# Designing a minibinder for a Sebaldella DUF4878 protein

Our target is a DUF4878 domain-containing protein from Sebaldella.

Target sequence: MKKFFLVPLLLIYINCSSAAVNYTTENKALLGETIAELRQTAVNNQYEELEKYFLPTFKNNIVLKYLKQYDLSKVNIIVSEPSFERNGRAKNVMILNYASESMYFNITWKFVEDEWKIQNVAERK

Starting binder: MSFVEKVLRFVKKYADGVEVRREDGRYVIRFKDRDGDEDVELYLDEDNKRVYIEFEDQSFDIEFDA

Backbone model:
């Protein structure tokens, strides 16, 4: 529950100072290119090269370790068109199809130092 | 280095406040992922060198070998 992290007006004030991100046509296109590169890297089983597409959080490192257990060349990866948010983030859906099974993931991307990196991966249930 | 120590070393790279306890014959590690801003629980399977990991909205069971 995030209620007492959301109650302090000071925290809300600090977050508001970081909300002004405007994307150029080039920066939006860069996310599409990044996603295409990520898909290619994954289907070639280049697991260590995948790391550069993720922000270095504990959860993301667990996702990377988890992916090493699978032959990603046998996974069909379908991606939705990203939606861009003013807070330096974008969101899309990735669908991983393997044999007759499908898994859906909500991906949150963050624009950091002129690059798009995955901030969070959450399985859609 | 024991399995618990290996897992703790990895966790401490990302963690604020690490709690370790022994429950039902297994180590349980609790912490907050500093940059992910999420509470995490790990249940260690020392014999098989696996970790069951619970995040708020999903879980993973992985082999944890350096």
């Amino acid at each position: 529950m995030k209620k007492f992290f959301l109650v302090p007006l000071l925290l809300i004030y600090i977050n508001c100072s970081s909300a002004a991100v405007n994307y150029t046509t080039e920066n939006k296109a860069l996310l599409g290119e990044t996603i295409a590169e990520l898909r290619q890297t994954a289907v070639n089983n280049q697991y260590e090269e995948l790391e550069k597409y993720f922000l270095p959080t504990f959860k993301n490192n667990i996702v990377l370790k988890y992916l090493k257990q699978y032959d990603l060349s046998k996974v069909n990866i379908i991606v939705s068109e990203p939606s861009f948010e003013r807070n330096g983030r974008a969101k899309n859906v990735m669908i991983l199809n393997y044999a007759s099974e499908s898994m859906y993931f909500n991906i949150t991307w963050k624009f950091v130092e002129d690059e798009w990196k995955i901030q969070n991966v959450a399985e859609r249930k | 280095m024991s399995f618990v120590e290996k897992v703790l070393r990895f966790v401490k790279k990302y963690a604020d406040g690490v709690e370790v306890r022994r429950e039902d014959g297994r180590y349980v590690i609790r912490f907050k992922d500093r940059d992910g801003d999420e509470d995490v629980e790990l249940y260690l399977d020392e014999d098989n060198k696996r970790v069951y990991i619970e995040f708020e909205d999903q879980s993973f069971d992985i082999e944890f070998d350096a």

Every structure and every effect on binding here is computed, not measured in an experiment.

## 1. Y14A+D35N+I62M

We begin with three substitutions. Binder Y14, in helix 1, rests against target T57 and F58 and hydrogen-bonds to target N61. Binder D35 grazes target P56 and T57, and binder I62 meets the target's own I62.

Once these are in the sequence, predicted affinity is far lower, so we keep the starting design. No reliable pose emerges. Losing the tyrosine ring is a plausible cause, but we cannot separate the three.

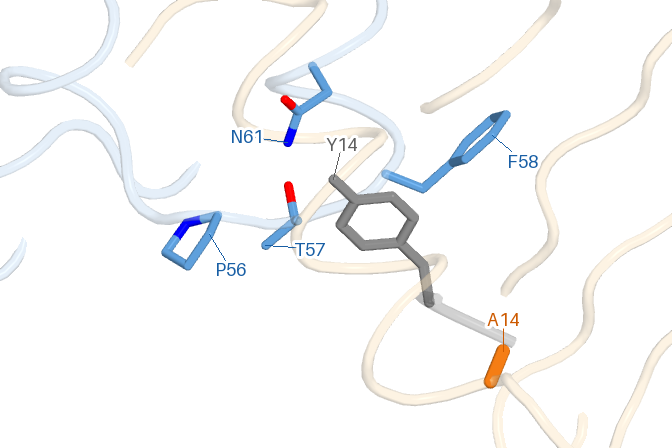
Y14A, overlaid on the earlier pose, with the old side chain gray, the new one orange, and target P56, T57, F58 and N61 blue. The close-ups each come from a single predicted structure, whose polar contacts are dashed; the description keeps to bonds found in a majority of the models.

## 2. D33K+R50M

Binder D33, on strand 2, touches target T57 and F58 and hydrogen-bonds to the target backbone at F58 and K59. Binder R50 has no regular partner.

Under this pair, modelled binding is far worse, with no dependable pose. The start of a helix generally welcomes negative charge, so lysine probably suits this part of the target poorly, though R50M may contribute.

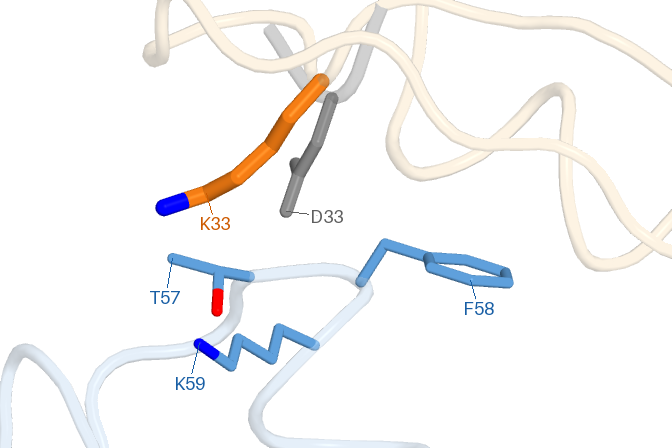
D33K, overlaid on the earlier pose, beside target T57, F58 and K59.

## 3. D39N

Now we remove a charge from binder strand 3, where D39 makes no lasting contact with the target.

In summary, D39N is predicted to be neutral, and we leave it behind. The asparagine finds no partner either. Binder F60 picks up target V63, without evident benefit.

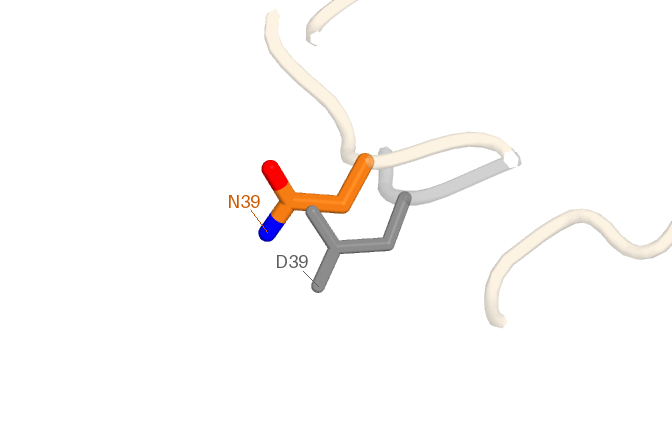
D39N, with no target residue near enough to draw.

## 4. D33E

Back to binder D33, beside target T57, F58 and K59. This time we keep the charge and add one carbon.

The bottom line on D33E is improved predicted binding, making this the best design so far. E33 still touches target T57 and F58 and bonds to the F58 backbone. Binder F60 and E63 gain target V63 and Q69, respectively, while binder E38 loses its salt bridge to target K59 and binder F55 loses target I62. Perhaps the longer acid lets the whole binder settle more favorably.

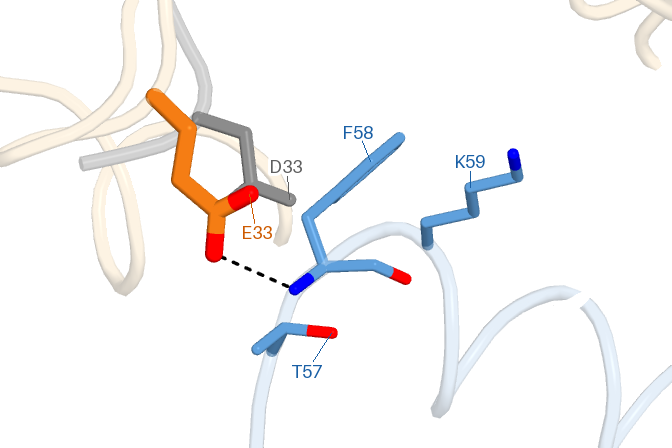
D33E beside target T57, F58 and K59.

## 5. F55W+D65S

Binder F55, on strand 4, lies against target F58 and K59, while loop residue D65 has no consistent contact.

With both substitutions in place, expected affinity is much lower. W55 keeps those neighbors and adds target I62, S65 stays unengaged, and binder E33 loses target T57. The contacts hardly explain so large a drop, though the bigger ring may crowd the interface.

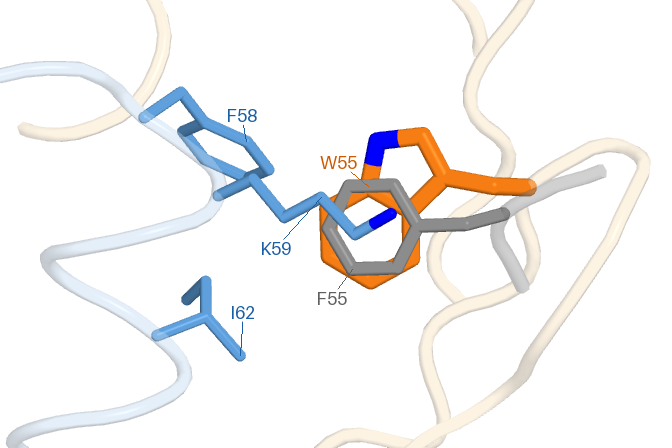
F55W with target F58, K59 and I62.

## 6. I62Y+E63N

On binder strand 5, I62 now sits against target K65 and Y66, and E63 makes a backbone hydrogen bond with target Q69.

Under I62Y+E63N, computed binding is far worse. Y62 retains only target K65, and N63 lacks the bond to Q69. Tyrosine may be too bulky to lie along the target helix, although either substitution could be responsible.

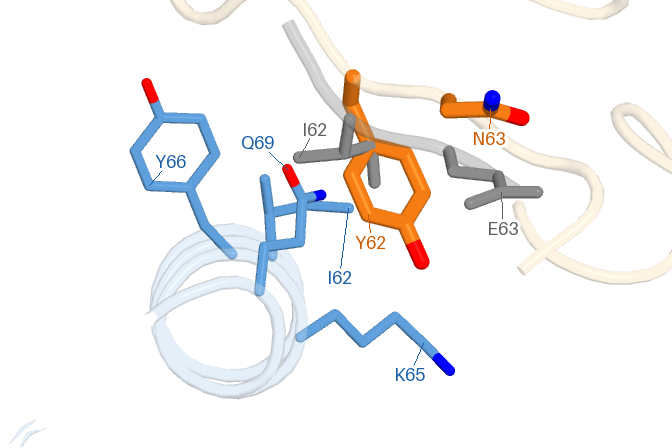
I62Y+E63N with target I62, K65, Y66 and Q69.

## 7. Q58S+I62V

Here we shorten two side chains on that strand. Binder Q58 touches target K59 and hydrogen-bonds to it and to the target's E123 backbone. Binder I62 leans on target K65 and Y66.

The summary is a large predicted improvement, and this becomes the best design so far. S58 keeps the bond to target K59, and V62 keeps both neighbors. Binder R50 and D57 gain hydrogen bonds to target Q69 and N120, respectively, and binder F55 regains target I62. Smaller side chains may let the sheet approach more closely, but the credit belongs to the pair.

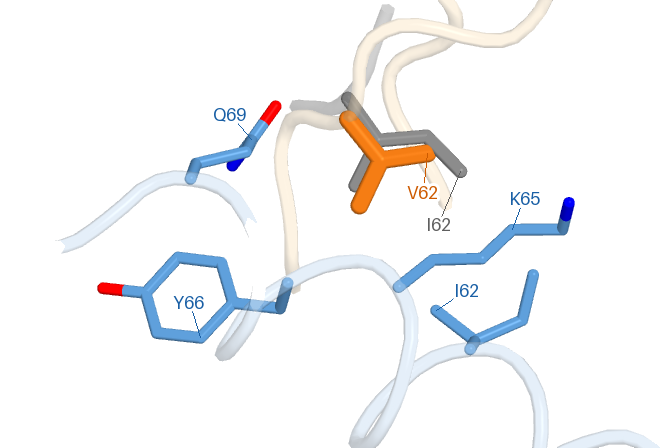
I62V with target I62, K65, Y66 and Q69.

## 8. E33N+D57E

Consider two binder acids. E33 bonds to the target's F58 backbone. D57, in a loop, forms a salt bridge with target K59, hydrogen-bonds to target N120, touches target A122 and pairs backbones with target E123.

The bottom line is much poorer predicted binding. N33 only brushes target F58, and E57 only brushes target A122 and E123. Binder D35 gains target T57, while binder V40 loses target F58. Charge may matter at position 33 and length at 57, though neither is tested alone.

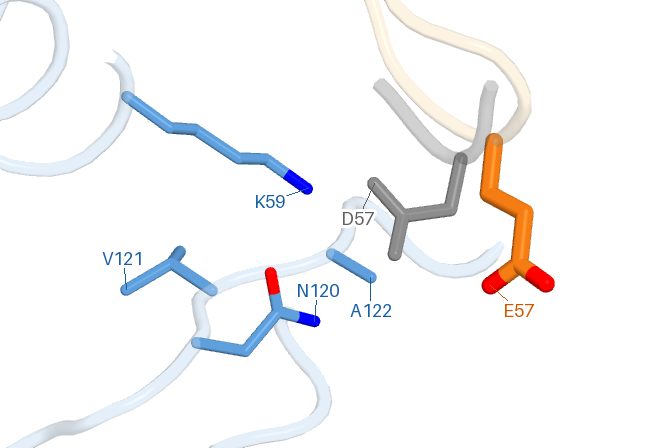
D57E with target K59, N120, V121 and A122.

## 9. Y14V+D57Q+F60L

This variant spans the interface. Binder Y14 meets target T57, F58 and N61; binder D57 links target K59 with the strand around N120; and binder F60 covers target I62, V63 and Y66.

Once all three are in, modelled affinity falls sharply, and the binder cannot be placed with confidence. Removing two rings and a charge probably costs both packing and a salt bridge.

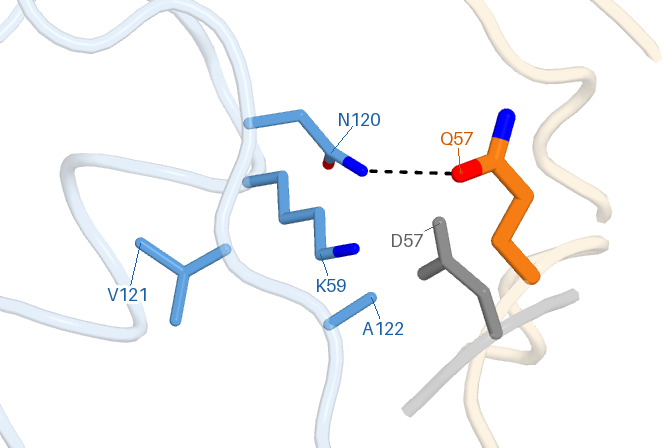
D57Q with target K59, N120, V121 and A122.

## 10. G36L+Y43F+I53A

Neither binder G36, in a loop, nor Y43, on strand 3, holds on to the target. Binder I53, on strand 4, touches target I62.

Under these substitutions, predicted binding is better, and we carry all three forward. L36 reaches target T57, A53 still touches target I62, and F43 remains unengaged. Binder E38 recovers its salt bridge to target K59, while binder F10 and F60 add target N61 and F105, respectively. Extra packing from leucine and room freed by alanine could both help.

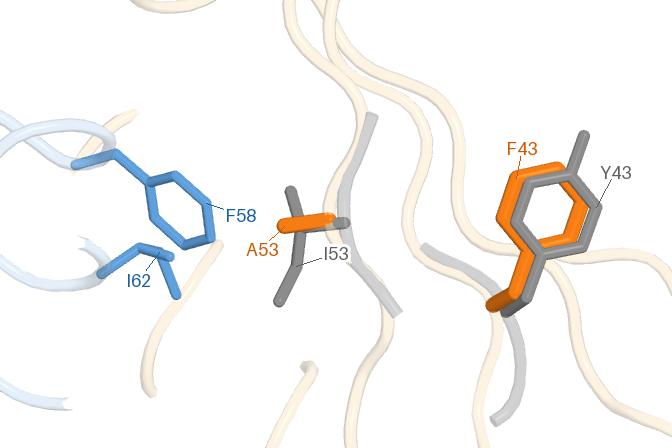
Y43F+I53A with target F58 and I62.

## 11. Y14F+F64E+D65W

Binder Y14, which hydrogen-bonds to target N61, gives up its hydroxyl. In the binder's tail, F64 touches target K65, and D65 has no fixed partner.

In sum, the change is computed to be neutral, and we do not keep it. F14 still covers target T57 and F58, suggesting that the ring matters more than the lost bond. W65 engages target I62 and K65, but E64 merely skims target Q69, and binder R50 and V62 lose contacts. Gains and losses may cancel.

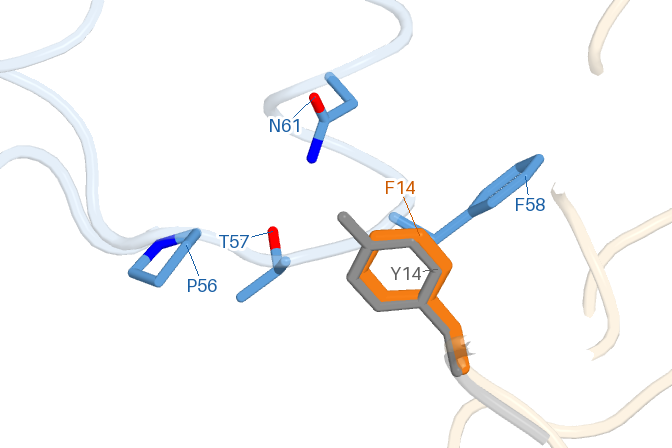
Y14F with target P56, T57, F58 and N61.

## 12. V40I

Binder V40, on strand 3, is one of the hydrophobic residues surrounding target F58.

The bottom line on V40I is that predicted binding is essentially unaffected, so valine stays. Isoleucine touches the same ring, although binder E38 loses its salt bridge. There seems to be room for another carbon, but little reward.

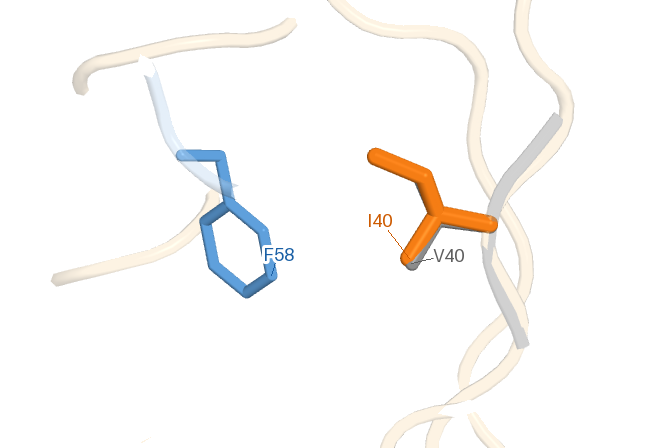
V40I beside target F58.

## 13. V11I+R50P+A53R

Binder V11 touches target F58 from helix 1. On binder strand 4, R50 bonds to target Q69 and A53 meets target I62.

With these three in the sequence, expected affinity is far lower, and no trustworthy pose appears. Proline could disrupt the strand, and arginine could force a bulky charge against a hydrophobic surface. We cannot judge V11I separately.

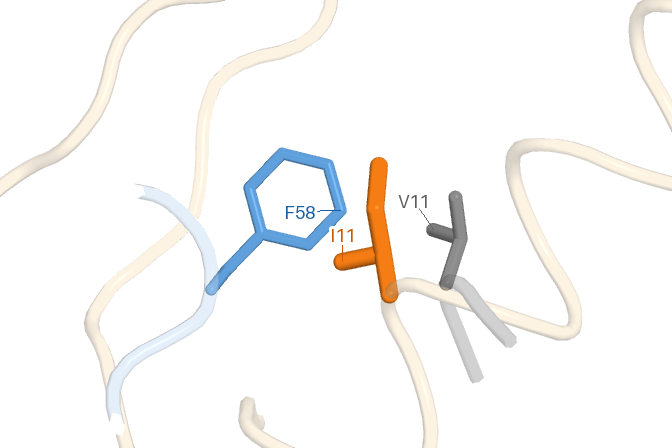
V11I beside target F58.

## 14. L42K+D65W

Binder L42, on strand 3, presses against target F58, whereas binder D65 has no stable contact.

Under this pair, modelled binding is much worse, leaving no convincing pose. Since D65W appears in neutral variant 11, suspicion falls on L42K, which would bury a charge beside the target's phenyl ring.

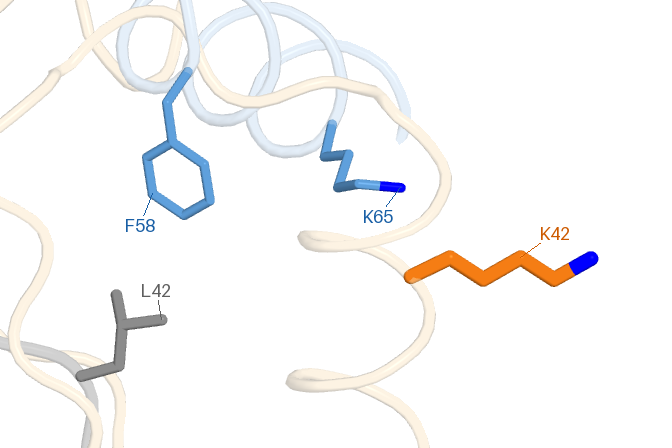
L42K, overlaid on the earlier pose, with target F58 and K65.

## 15. F55Y

Next we add just a hydroxyl to binder F55, which contacts target F58, K59 and I62.

Our summary for F55Y is a predicted setback. Y55 holds only target K59, and binder F10, L36 and V40 lose target K65, T57 and F58, respectively. As with tryptophan, a snug site may be resisting extra bulk, this time polar as well.

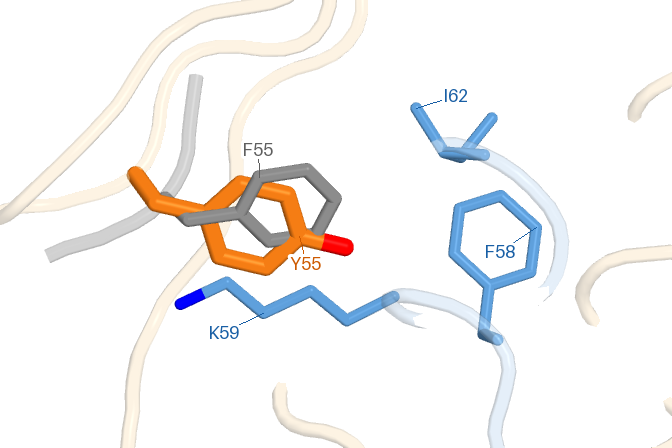
F55Y with target F58, K59 and I62.

## 16. F55V+S58K+F64Y

What about shrinking that ring beside target F58, K59 and I62? We also replace binder S58, which bonds to target K59, and binder F64, which touches target K65.

The bottom line is far poorer computed binding, without a reliable pose. Valine may leave a cavity, and the new lysine may repel target K59, but the causes remain entangled.

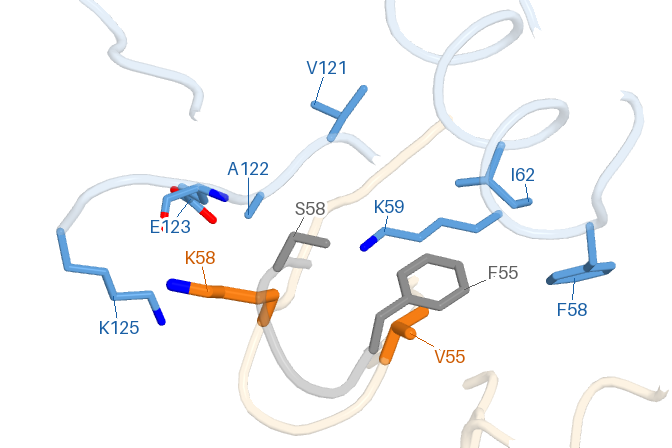
F55V+S58K, overlaid on the earlier pose, with target residues including F58, K59, I62 and E123.

## 17. F10I

Binder F10, in helix 1, stretches across target F58, N61 and K65.

Once F10I is in the sequence, predicted affinity is about unchanged, and we retain phenylalanine. I10 touches only target F58, and binder V40 and S58 lose contacts. New hydrogen bonds involving the backbone, from binder E33 to target K59 and binder S59 to target E123, may compensate.

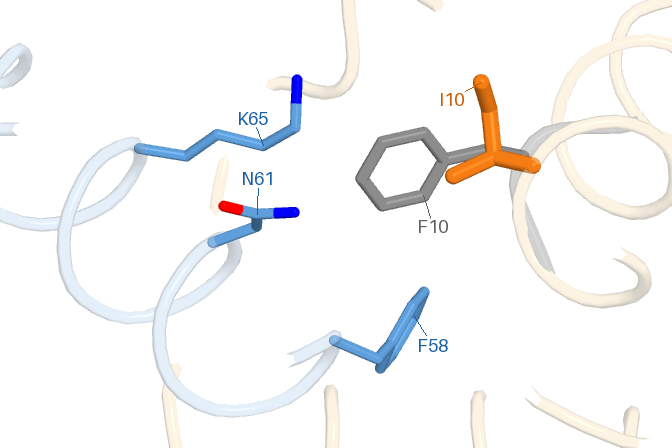
F10I with target F58, N61 and K65.

## 18. F10H+E33F+D57W

Here binder F10 and E33, both against target F58, change together with binder D57, the salt-bridge partner of target K59.

Under these substitutions, predicted binding is far worse. The binder adopts a different pose, with H10 on target F58, F33 on target K59 and I62, and W57 on target Y66. Losing both acids probably removes polar anchors that set its orientation.

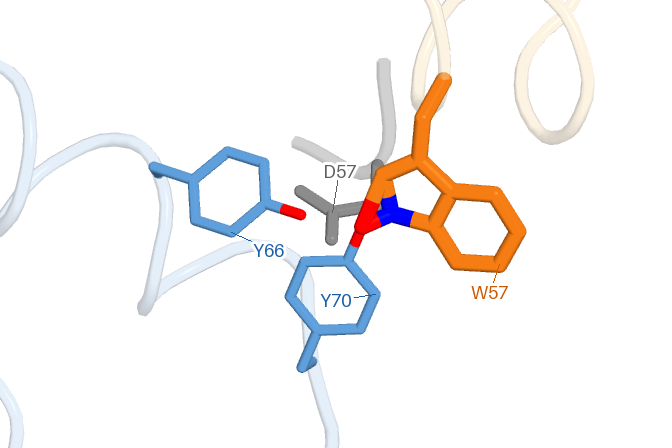
D57W, with the old binder overlaid on the new pose, beside target Y66 and Y70.

## What this target wants

The best design overall is variant 10, carrying D33E+G36L+Y43F+I53A+Q58S+I62V. It is predicted to bind far better than the starting design, with a confidently modelled interface.

Final binder: MSFVEKVLRFVKKYADGVEVRREDGRYVIRFKERDLDEDVELFLDEDNKRVYAEFEDSSFDVEFDA

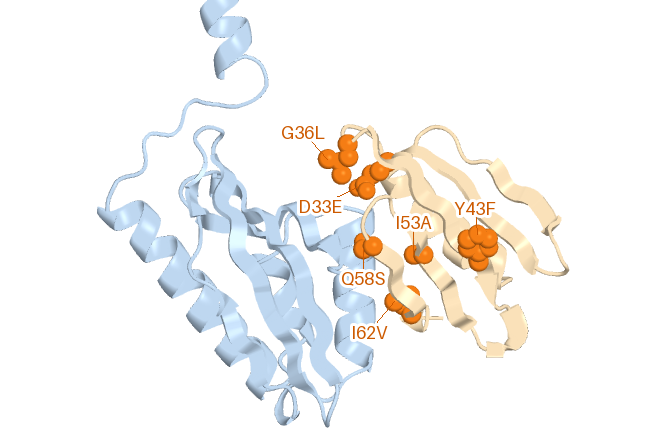
The final complex, with the target pale blue, the binder pale orange, and side chains that differ from the start as orange spheres.

The predictions favor a hydrophobic pocket around target F58, built from binder F10, V11, Y14, F31, V40, L42 and F55. Phenylalanine does best at 55, position 14 appears to need a ring, and 10 and 40 tolerate isoleucine.

Beside that pocket, they favor two binder acids: glutamate at 33 for the target's F58 backbone, and apparently aspartate at 57 for target K59 and N120. Along the target helix, binder F60 supplies broad packing, while compact A53, S58 and V62 fare well, as does L36 against target T57, though those four gain only in combinations.

Finally, the predictions suggest avoiding positive charge at binder positions 33, 42, 53 and 58, proline in strand 4, and extra bulk at 55, 57 or 62. Most of those warnings come from combined substitutions, so treat them as inferences.